A lysine on one of the target's strands stood out in the binding site, because the starting nanobody met it with aromatic rings, backbone hydrogen bonding and an opposite charge. The target was a ribosomal protein/NADH dehydrogenase domain-containing protein from Umbelopsis, and the site ran from this strand across the neighbouring helices.

The target sequence was: MSTQKILSRLQSGLGAAKLSPNITKISVSLATKGKNECAGARHFIKEDLPGVQYNNPAVEYEIIKSPEAAVKPVLTVSFADQSTKTIDLARQQSSSICKQLLEIAA

The starting nanobody (VHH) sequence was: EVQLVESGGGLVQAGGSLRLSCAASGRTDGVQAMGWFRQAPGKERTFVARIQFIVGITYYADSVKGRFTISRDNAKNTVYLQMNSLKPEDTAIYYCAADLDFYDSDEYNYWGQGTQVTVSS

Predicted complex (target, then binder):
Amino acid sequence: MSTQKILSRLQSGLGAAKLSPNITKISVSLATKGKNECAGARHFIKEDLPGVQYNNPAVEYEIIKSPEAAVKPVLTVSFADQSTKTIDLARQQSSSICKQLLEIAA
Amino acid sequence: EVQLVESGGGLVQAGGSLRLSCAASGRTDGVQAMGWFRQAPGKERTFVARIQFIVGITYYADSVKGRFTISRDNAKNTVYLQMNSLKPEDTAIYYCAADLDFYDSDEYNYWGQGTQVTVSS
Repeated sequence: MSTQKILSRLQSGLGAAKLSPNITKISVSLATKGKNECAGARHFIKEDLPGVQYNNPAVEYEIIKSPEAAVKPVLTVSFADQSTKTIDLARQQSSSICKQLLEIAA
Repeated sequence: EVQLVESGGGLVQAGGSLRLSCAASGRTDGVQAMGWFRQAPGKERTFVARIQFIVGITYYADSVKGRFTISRDNAKNTVYLQMNSLKPEDTAIYYCAADLDFYDSDEYNYWGQGTQVTVSS
């Protein structure tokens, strides 16, 4: 996929929104194989998160990959006051994950 | 036609730190991400870290979370792996790899020769 096609995709979709300036970091941890519990989370980090980063470049983005199938998928949002908020991602669709992130980040 | 050269490996005591570097040269304009893998003697090569060049998202194996940090020099085709709180189980040959694919995948297109990291107890 060309750089131009990649950039075009990053400017559209559910992740193309501005987050609150108080957010400093977004971290997603998940199992990379096994059950469907992480399927929505895997789709979210592949298809939506890059758009979030592109539209909110001051925020740090990290993904923690585990080979252990039993690991539950979790999204963690860090704020400037060093507080955090977590979302359980198990068995969620990526659109629901993105909506919840935007609600927390408002 | 991308060449990767790792440096910074060595012997260090448990609890110590090392910083690995990987310089990419050649036809690097298509590289979308770079990463680190490691291979202990008699074991399969395993994922350690990745950084995506366009969006800056970082990826880590759970086993190195909070201890290792991947970073990139924006002006150069060089990535770093800062390894803190090293443990004997981190002992391995560390390989730099370059990926032409924007999306995270199990396959990287180019590989370095590796640098040895040995952590003594």

Residues were numbered sequentially along each chain, not by an antibody scheme. All structures and binding outcomes described here were predicted by computation, and none was measured. Each trial made one mutation in the working design, meaning the best binder found up to that point.

The first trial, Y59H, replaced a CDR2 tyrosine that lay against target I63 and K65. When evaluated, this binder was predicted to bind far more weakly than the working design. It could not be placed on the target with confidence, which suggested that the smaller, more polar ring covered the strand poorly.

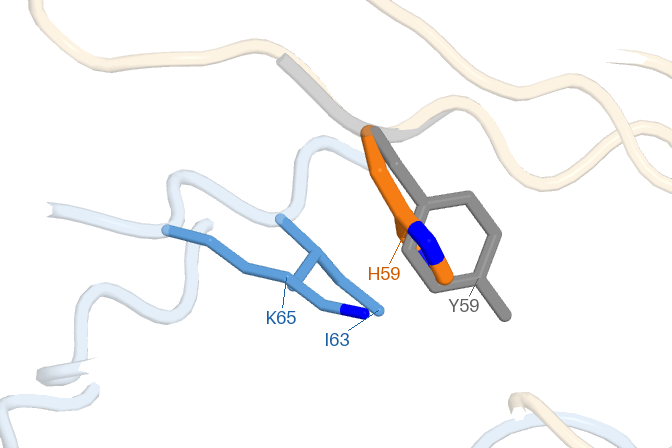
The Y59H mutation is shown with the old side chain in gray, the new one in orange, and target I63 and K65 in blue. These views use one predicted model apiece and draw its polar contacts as dashes; only those that persist from model to model count as bonds in the text.

Binder I57, also in CDR2, sat among target L49, P50, Q53, Y61 and I63, where helix met strand. Modelling I57L suggested poorer binding. Leucine gained a backbone hydrogen bond to target Q53 but lost P50, and binder T58 lost its hydrogen bonds to target Y61. Moving the side-chain branch probably disturbed both the pocket fit and the adjacent backbone pairing.

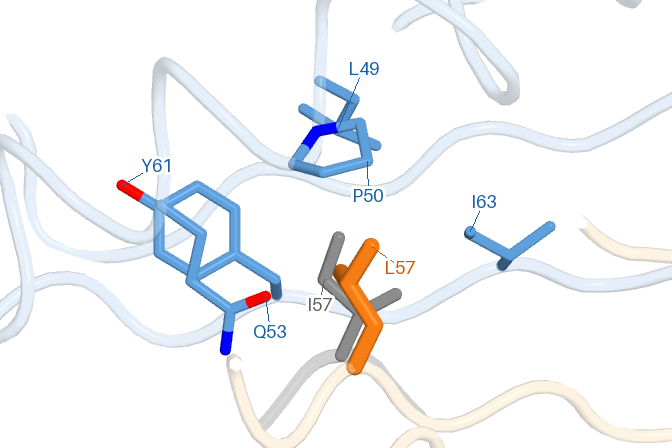
I57L is shown among target L49, P50, Q53, Y61 and I63.

In CDR3, F102I exchanged a ring that touched target I6 and P50 for a branched aliphatic group. Against the working design, it was predicted to lose heavily on binding. Isoleucine kept the contact with I6 but not with P50, so hydrophobicity without the ring's reach appeared insufficient.

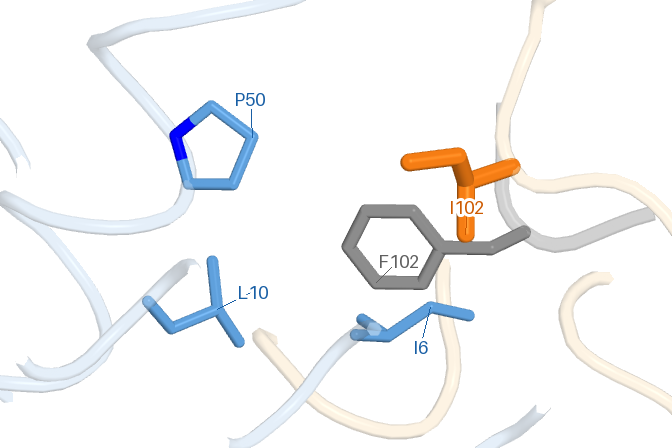
F102I is shown beside target I6, L10 and P50.

Y103D altered the next CDR3 residue, a tyrosine that hydrogen-bonded to target R9 and rested on K46. The predicted effect on binding was an improvement, and the mutation was carried forward. Aspartate formed a salt bridge with R9 and still touched K46, while binder Q32 and F102 gained contacts with target I6 and R9, respectively. A negative charge probably suited this basic patch better than a neutral hydroxyl.

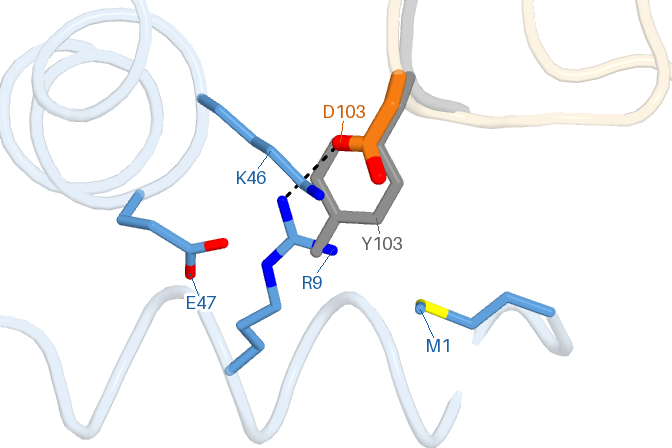
Y103D is shown with target R9, K46 and E47.

I54D put an aspartate in CDR2, replacing an isoleucine that touched target I6. This binder was predicted to bind far more weakly than the working design. No reliable pose emerged, plausibly because a carboxylate would have had to shed water against a nonpolar helix face.

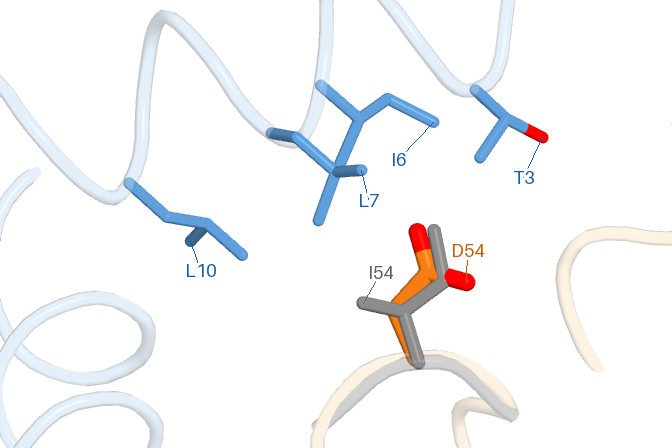
I54D is laid onto the earlier design's pose near target T3, I6, L7 and L10.

I54L replaced the same isoleucine, next to target I6, with its isomer. Modelling suggested essentially unchanged binding, and the working design kept I54. Leucine reached target L7 and L10 as well as I6, but the wider contact brought no predicted gain. Either aliphatic shape seemed adequate here.

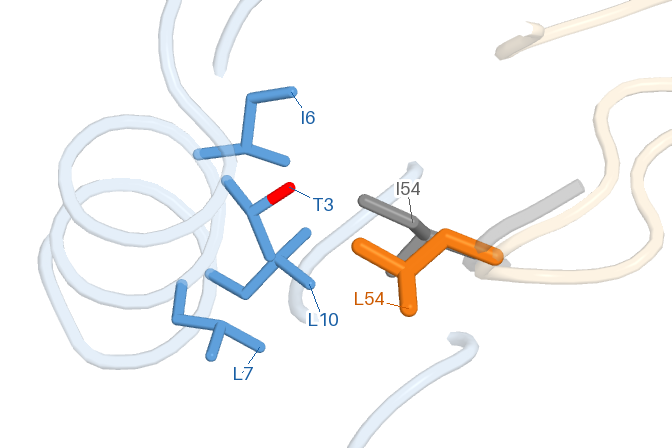
I54L is shown beside target T3, I6, L7 and L10.

Binder V55 in CDR2 nestled against target L10, P50 and Q53, with a backbone hydrogen bond to Q53. Against the working design, V55Y was expected to lose on binding by a wide margin. The variant had no dependable placement, and the likeliest explanation was that the space around valine could not hold a tyrosine ring.

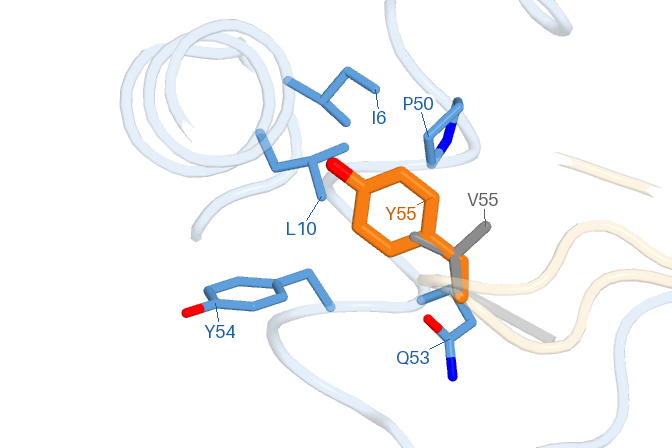
V55Y is laid onto the earlier design's pose among target L10, P50, Q53 and Y54.

G56N added a side chain to a CDR2 glycine that only grazed target Q53. The computed effect on binding was an improvement, and N56 joined D103 in the working design. The new residue made a backbone hydrogen bond to Q53, while binder V55 lost its own and binder Q32 left target I6. This exchange did not clearly explain the gain, although replacing a flexible glycine may have steadied the loop.

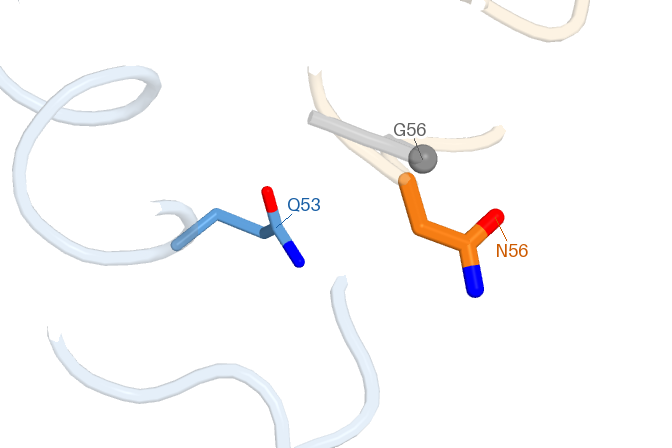
G56N is shown next to target Q53.

F102H put a smaller, polar ring in place of the phenylalanine spanning target I6 and P50. On evaluation, the binder was predicted to bind more weakly than the working design. Histidine retained I6 but lost P50, and elsewhere binder I54 picked up target T3 while a salt bridge between binder D106 and target K65 disappeared. Both replacements at position 102 had thus given up P50, pointing to that contact as part of phenylalanine's advantage.

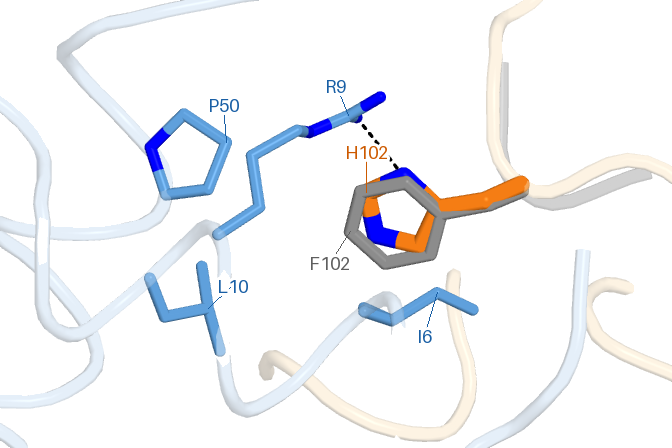
F102H is shown with target I6, R9, L10 and P50.

I54Y introduced an aromatic side chain where isoleucine met target I6. Modelling suggested much poorer binding. The nanobody shifted, bringing the tyrosine against target H43, Q93 and S94, and binder Y59 and D106 both lost their hold on target K65. The ring was probably too bulky for a position that accommodated isoleucine or leucine.

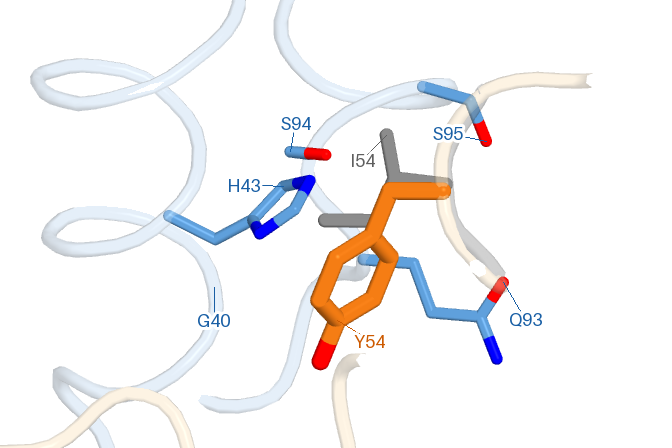
I54Y is shown near target H43, Q93 and S94, with the old binder laid onto the new pose.

I57A shortened the side chain enclosed by target L49, P50, Q53, Y61 and I63. Against the working design, it was predicted to fall far behind on binding. No convincing complex was obtained, presumably because a methyl group left this largely hydrophobic pocket unfilled.

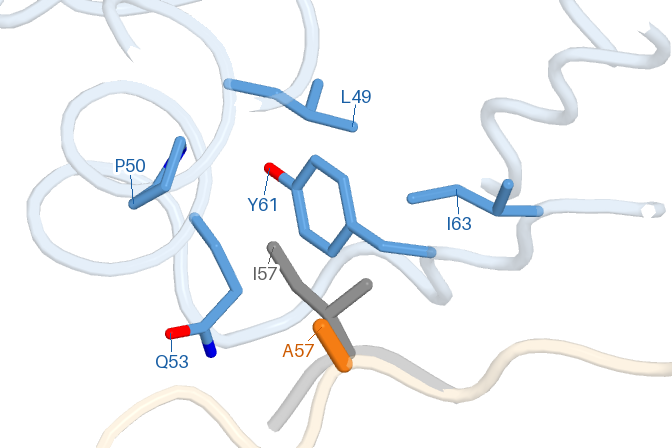
I57A is laid onto the earlier design's pose among target L49, P50, Q53, Y61 and I63.

Binder T58 in CDR2 paired its backbone with those of target Y61 and I63, and its side chain also hydrogen-bonded to the Y61 backbone. The predicted effect of T58S on binding was about neutral, so threonine stayed. Serine preserved the pairing without the side-chain bond, implying that neither this bond nor threonine's methyl group contributed much.

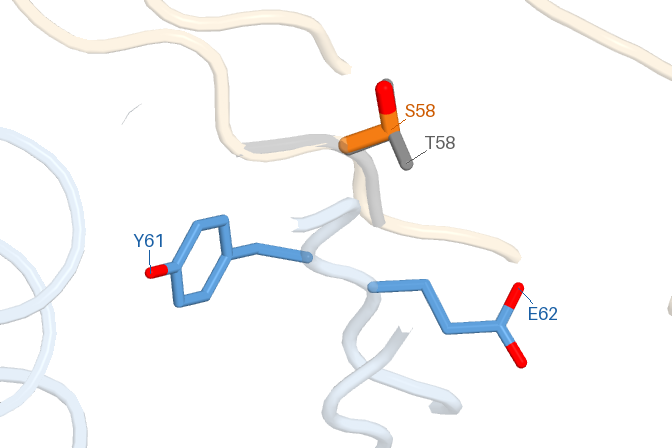
T58S is shown alongside target Y61 and E62.

Y59D substituted an acid for the tyrosine lying over target I63 and K65. This binder was computed to bind far more weakly than the working design. Aspartate still touched both residues and formed a salt bridge with target K65, and the binder's own K65 formed another with target E62, although binder T58 lost its side-chain bond to target Y61. Taken with Y59H, this suggested that tyrosine's broad surface mattered more than added charge pairs.

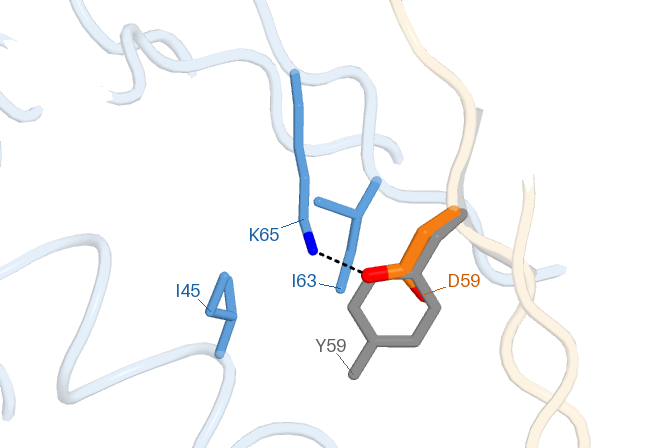
Y59D is shown with target I45, I63 and K65.

I57E placed a charge where isoleucine contacted target L49, P50, Q53, Y61 and I63. The calculation pointed to much poorer binding. It yielded no trustworthy pose, consistent with the cost of burying a carboxylate among mostly nonpolar side chains.

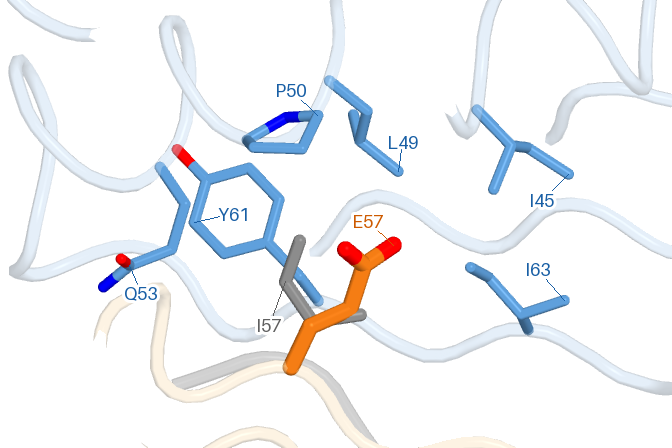
I57E is laid onto the earlier design's pose among target L49, P50, Q53, Y61 and I63.

S105H changed a CDR3 serine that had no persistent contact with the target. Against the working design, it was predicted roughly to tie on binding, and it was not adopted. Histidine found no lasting partner either, so the position probably lay outside the interface.

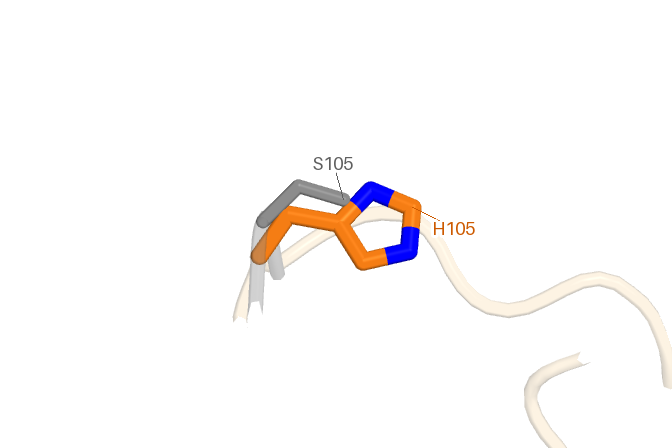
S105H is shown with no target residue close enough to be drawn.

I57F enlarged the isoleucine seated among target L49, P50, Q53, Y61 and I63. The predicted effect on binding was a large reduction. The variant's position on the target was uncertain, but with the leucine, alanine and glutamate results it suggested a pocket that selected for size and shape as well as hydrophobicity.

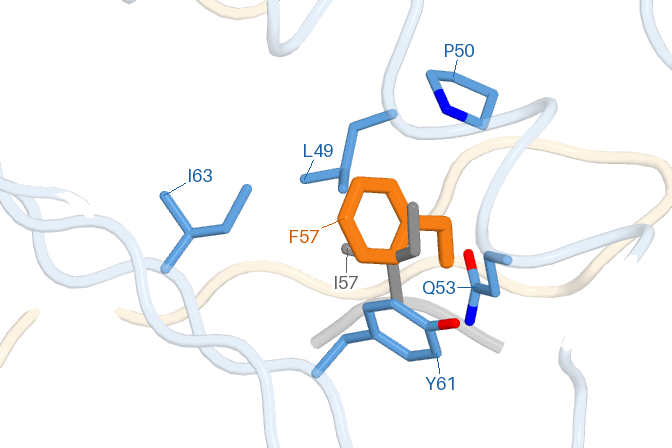
I57F is shown with target L49, P50, Q53, Y61 and I63.

D104L replaced the CDR3 aspartate that formed a salt bridge with target K65. The resulting binder was expected to bind far more weakly than the working design. It could not be positioned reliably, and since leucine offered the lysine no countercharge, the salt bridge may have been an important anchor for CDR3.

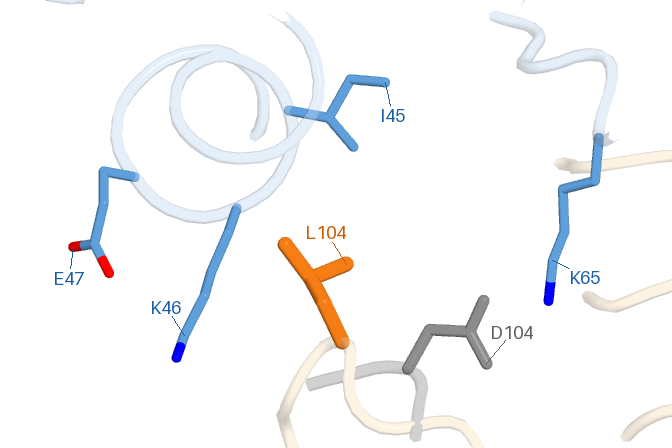
D104L is laid onto the earlier design's pose near target I45, K46, E47 and K65.

N56T revisited the asparagine that made a backbone hydrogen bond to target Q53. Modelling suggested little change in binding, and N56 was retained. Threonine made the same bond, supporting the inference that leaving glycine behind mattered more than which of these side chains replaced it.

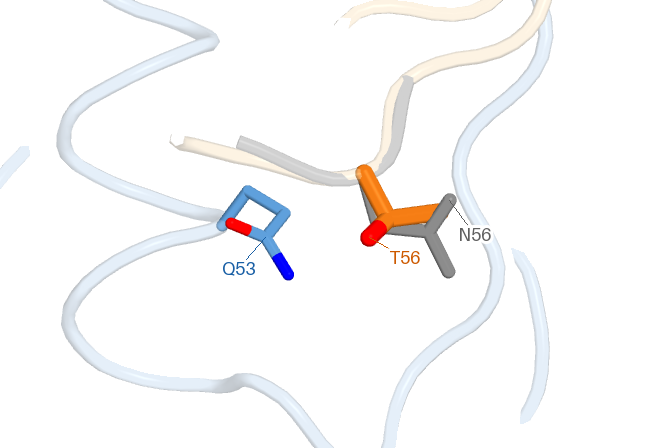
N56T is shown next to target Q53.

T58R put a long, basic side chain in place of the threonine paired with target Y61 and I63. Against the working design, it was predicted to win on binding, and it was carried forward. The backbone pairing persisted, while the side-chain bond to Y61 and the salt bridge from binder D106 to target K65 were lost. The contacts did not explain the gain. Attraction to nearby target E62 was conceivable, but no salt bridge to it was seen.

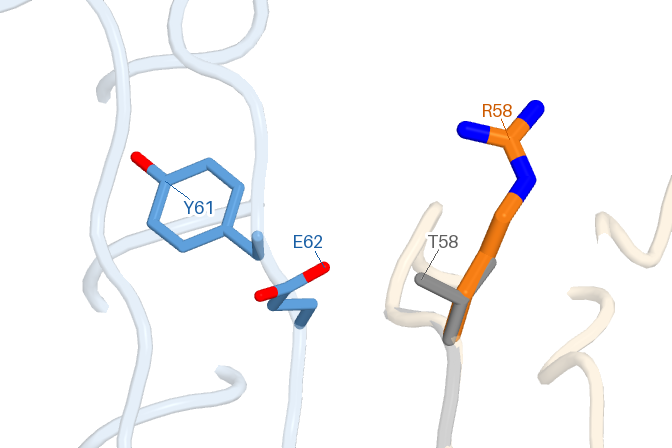
T58R is shown alongside target Y61 and E62.

The best design overall combined G56N, T58R and Y103D. It was predicted to bind far better than the starting nanobody, and its interface was modelled with confidence.

Its sequence was: EVQLVESGGGLVQAGGSLRLSCAASGRTDGVQAMGWFRQAPGKERTFVARIQFIVNIRYYADSVKGRFTISRDNAKNTVYLQMNSLKPEDTAIYYCAADLDFDDSDEYNYWGQGTQVTVSS

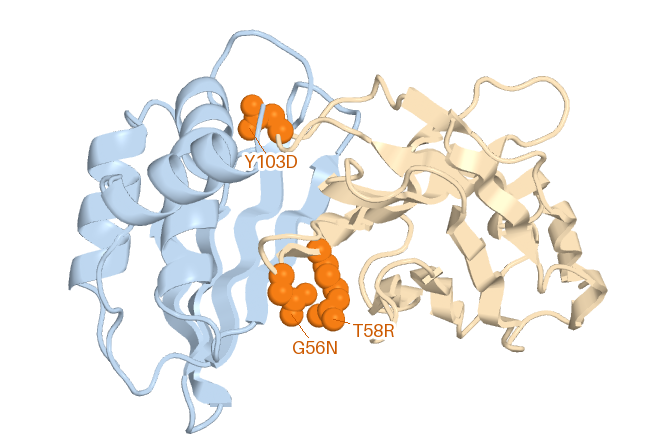
The whole final complex is shown with the target in pale blue, the binder in pale orange, and the side chains that differ from the start as orange spheres.

Taken together, the predictions favoured a binder that paired its backbone with the target strand and fitted closely against the adjoining helices. Binder R58 and framework residues Y60 and D62 supplied the pairing along target Y61, I63 and K65. Beside them, the preferred side chains were isoleucine at binder position 57 for the pocket between helix and strand, a compact valine at 55, and isoleucine or leucine at 54. Large rings were favoured at two binder positions, with tyrosine at 59 covering target I63 and K65, and phenylalanine at 102 spanning target I6 and P50.

Around this nonpolar centre, the predictions favoured aspartates at binder positions 103 and 104, facing target R9 and K65, together with arginine at binder position 58 and asparagine or threonine rather than glycine at 56. They weighed against acids at binder positions 54, 57 and 59, aromatic bulk at 54, 55 and 57, a shortened or rebranched side chain at 57, smaller substitutes for the rings at 59 and 102, and a nonpolar replacement for the aspartate that met the target's strand lysine.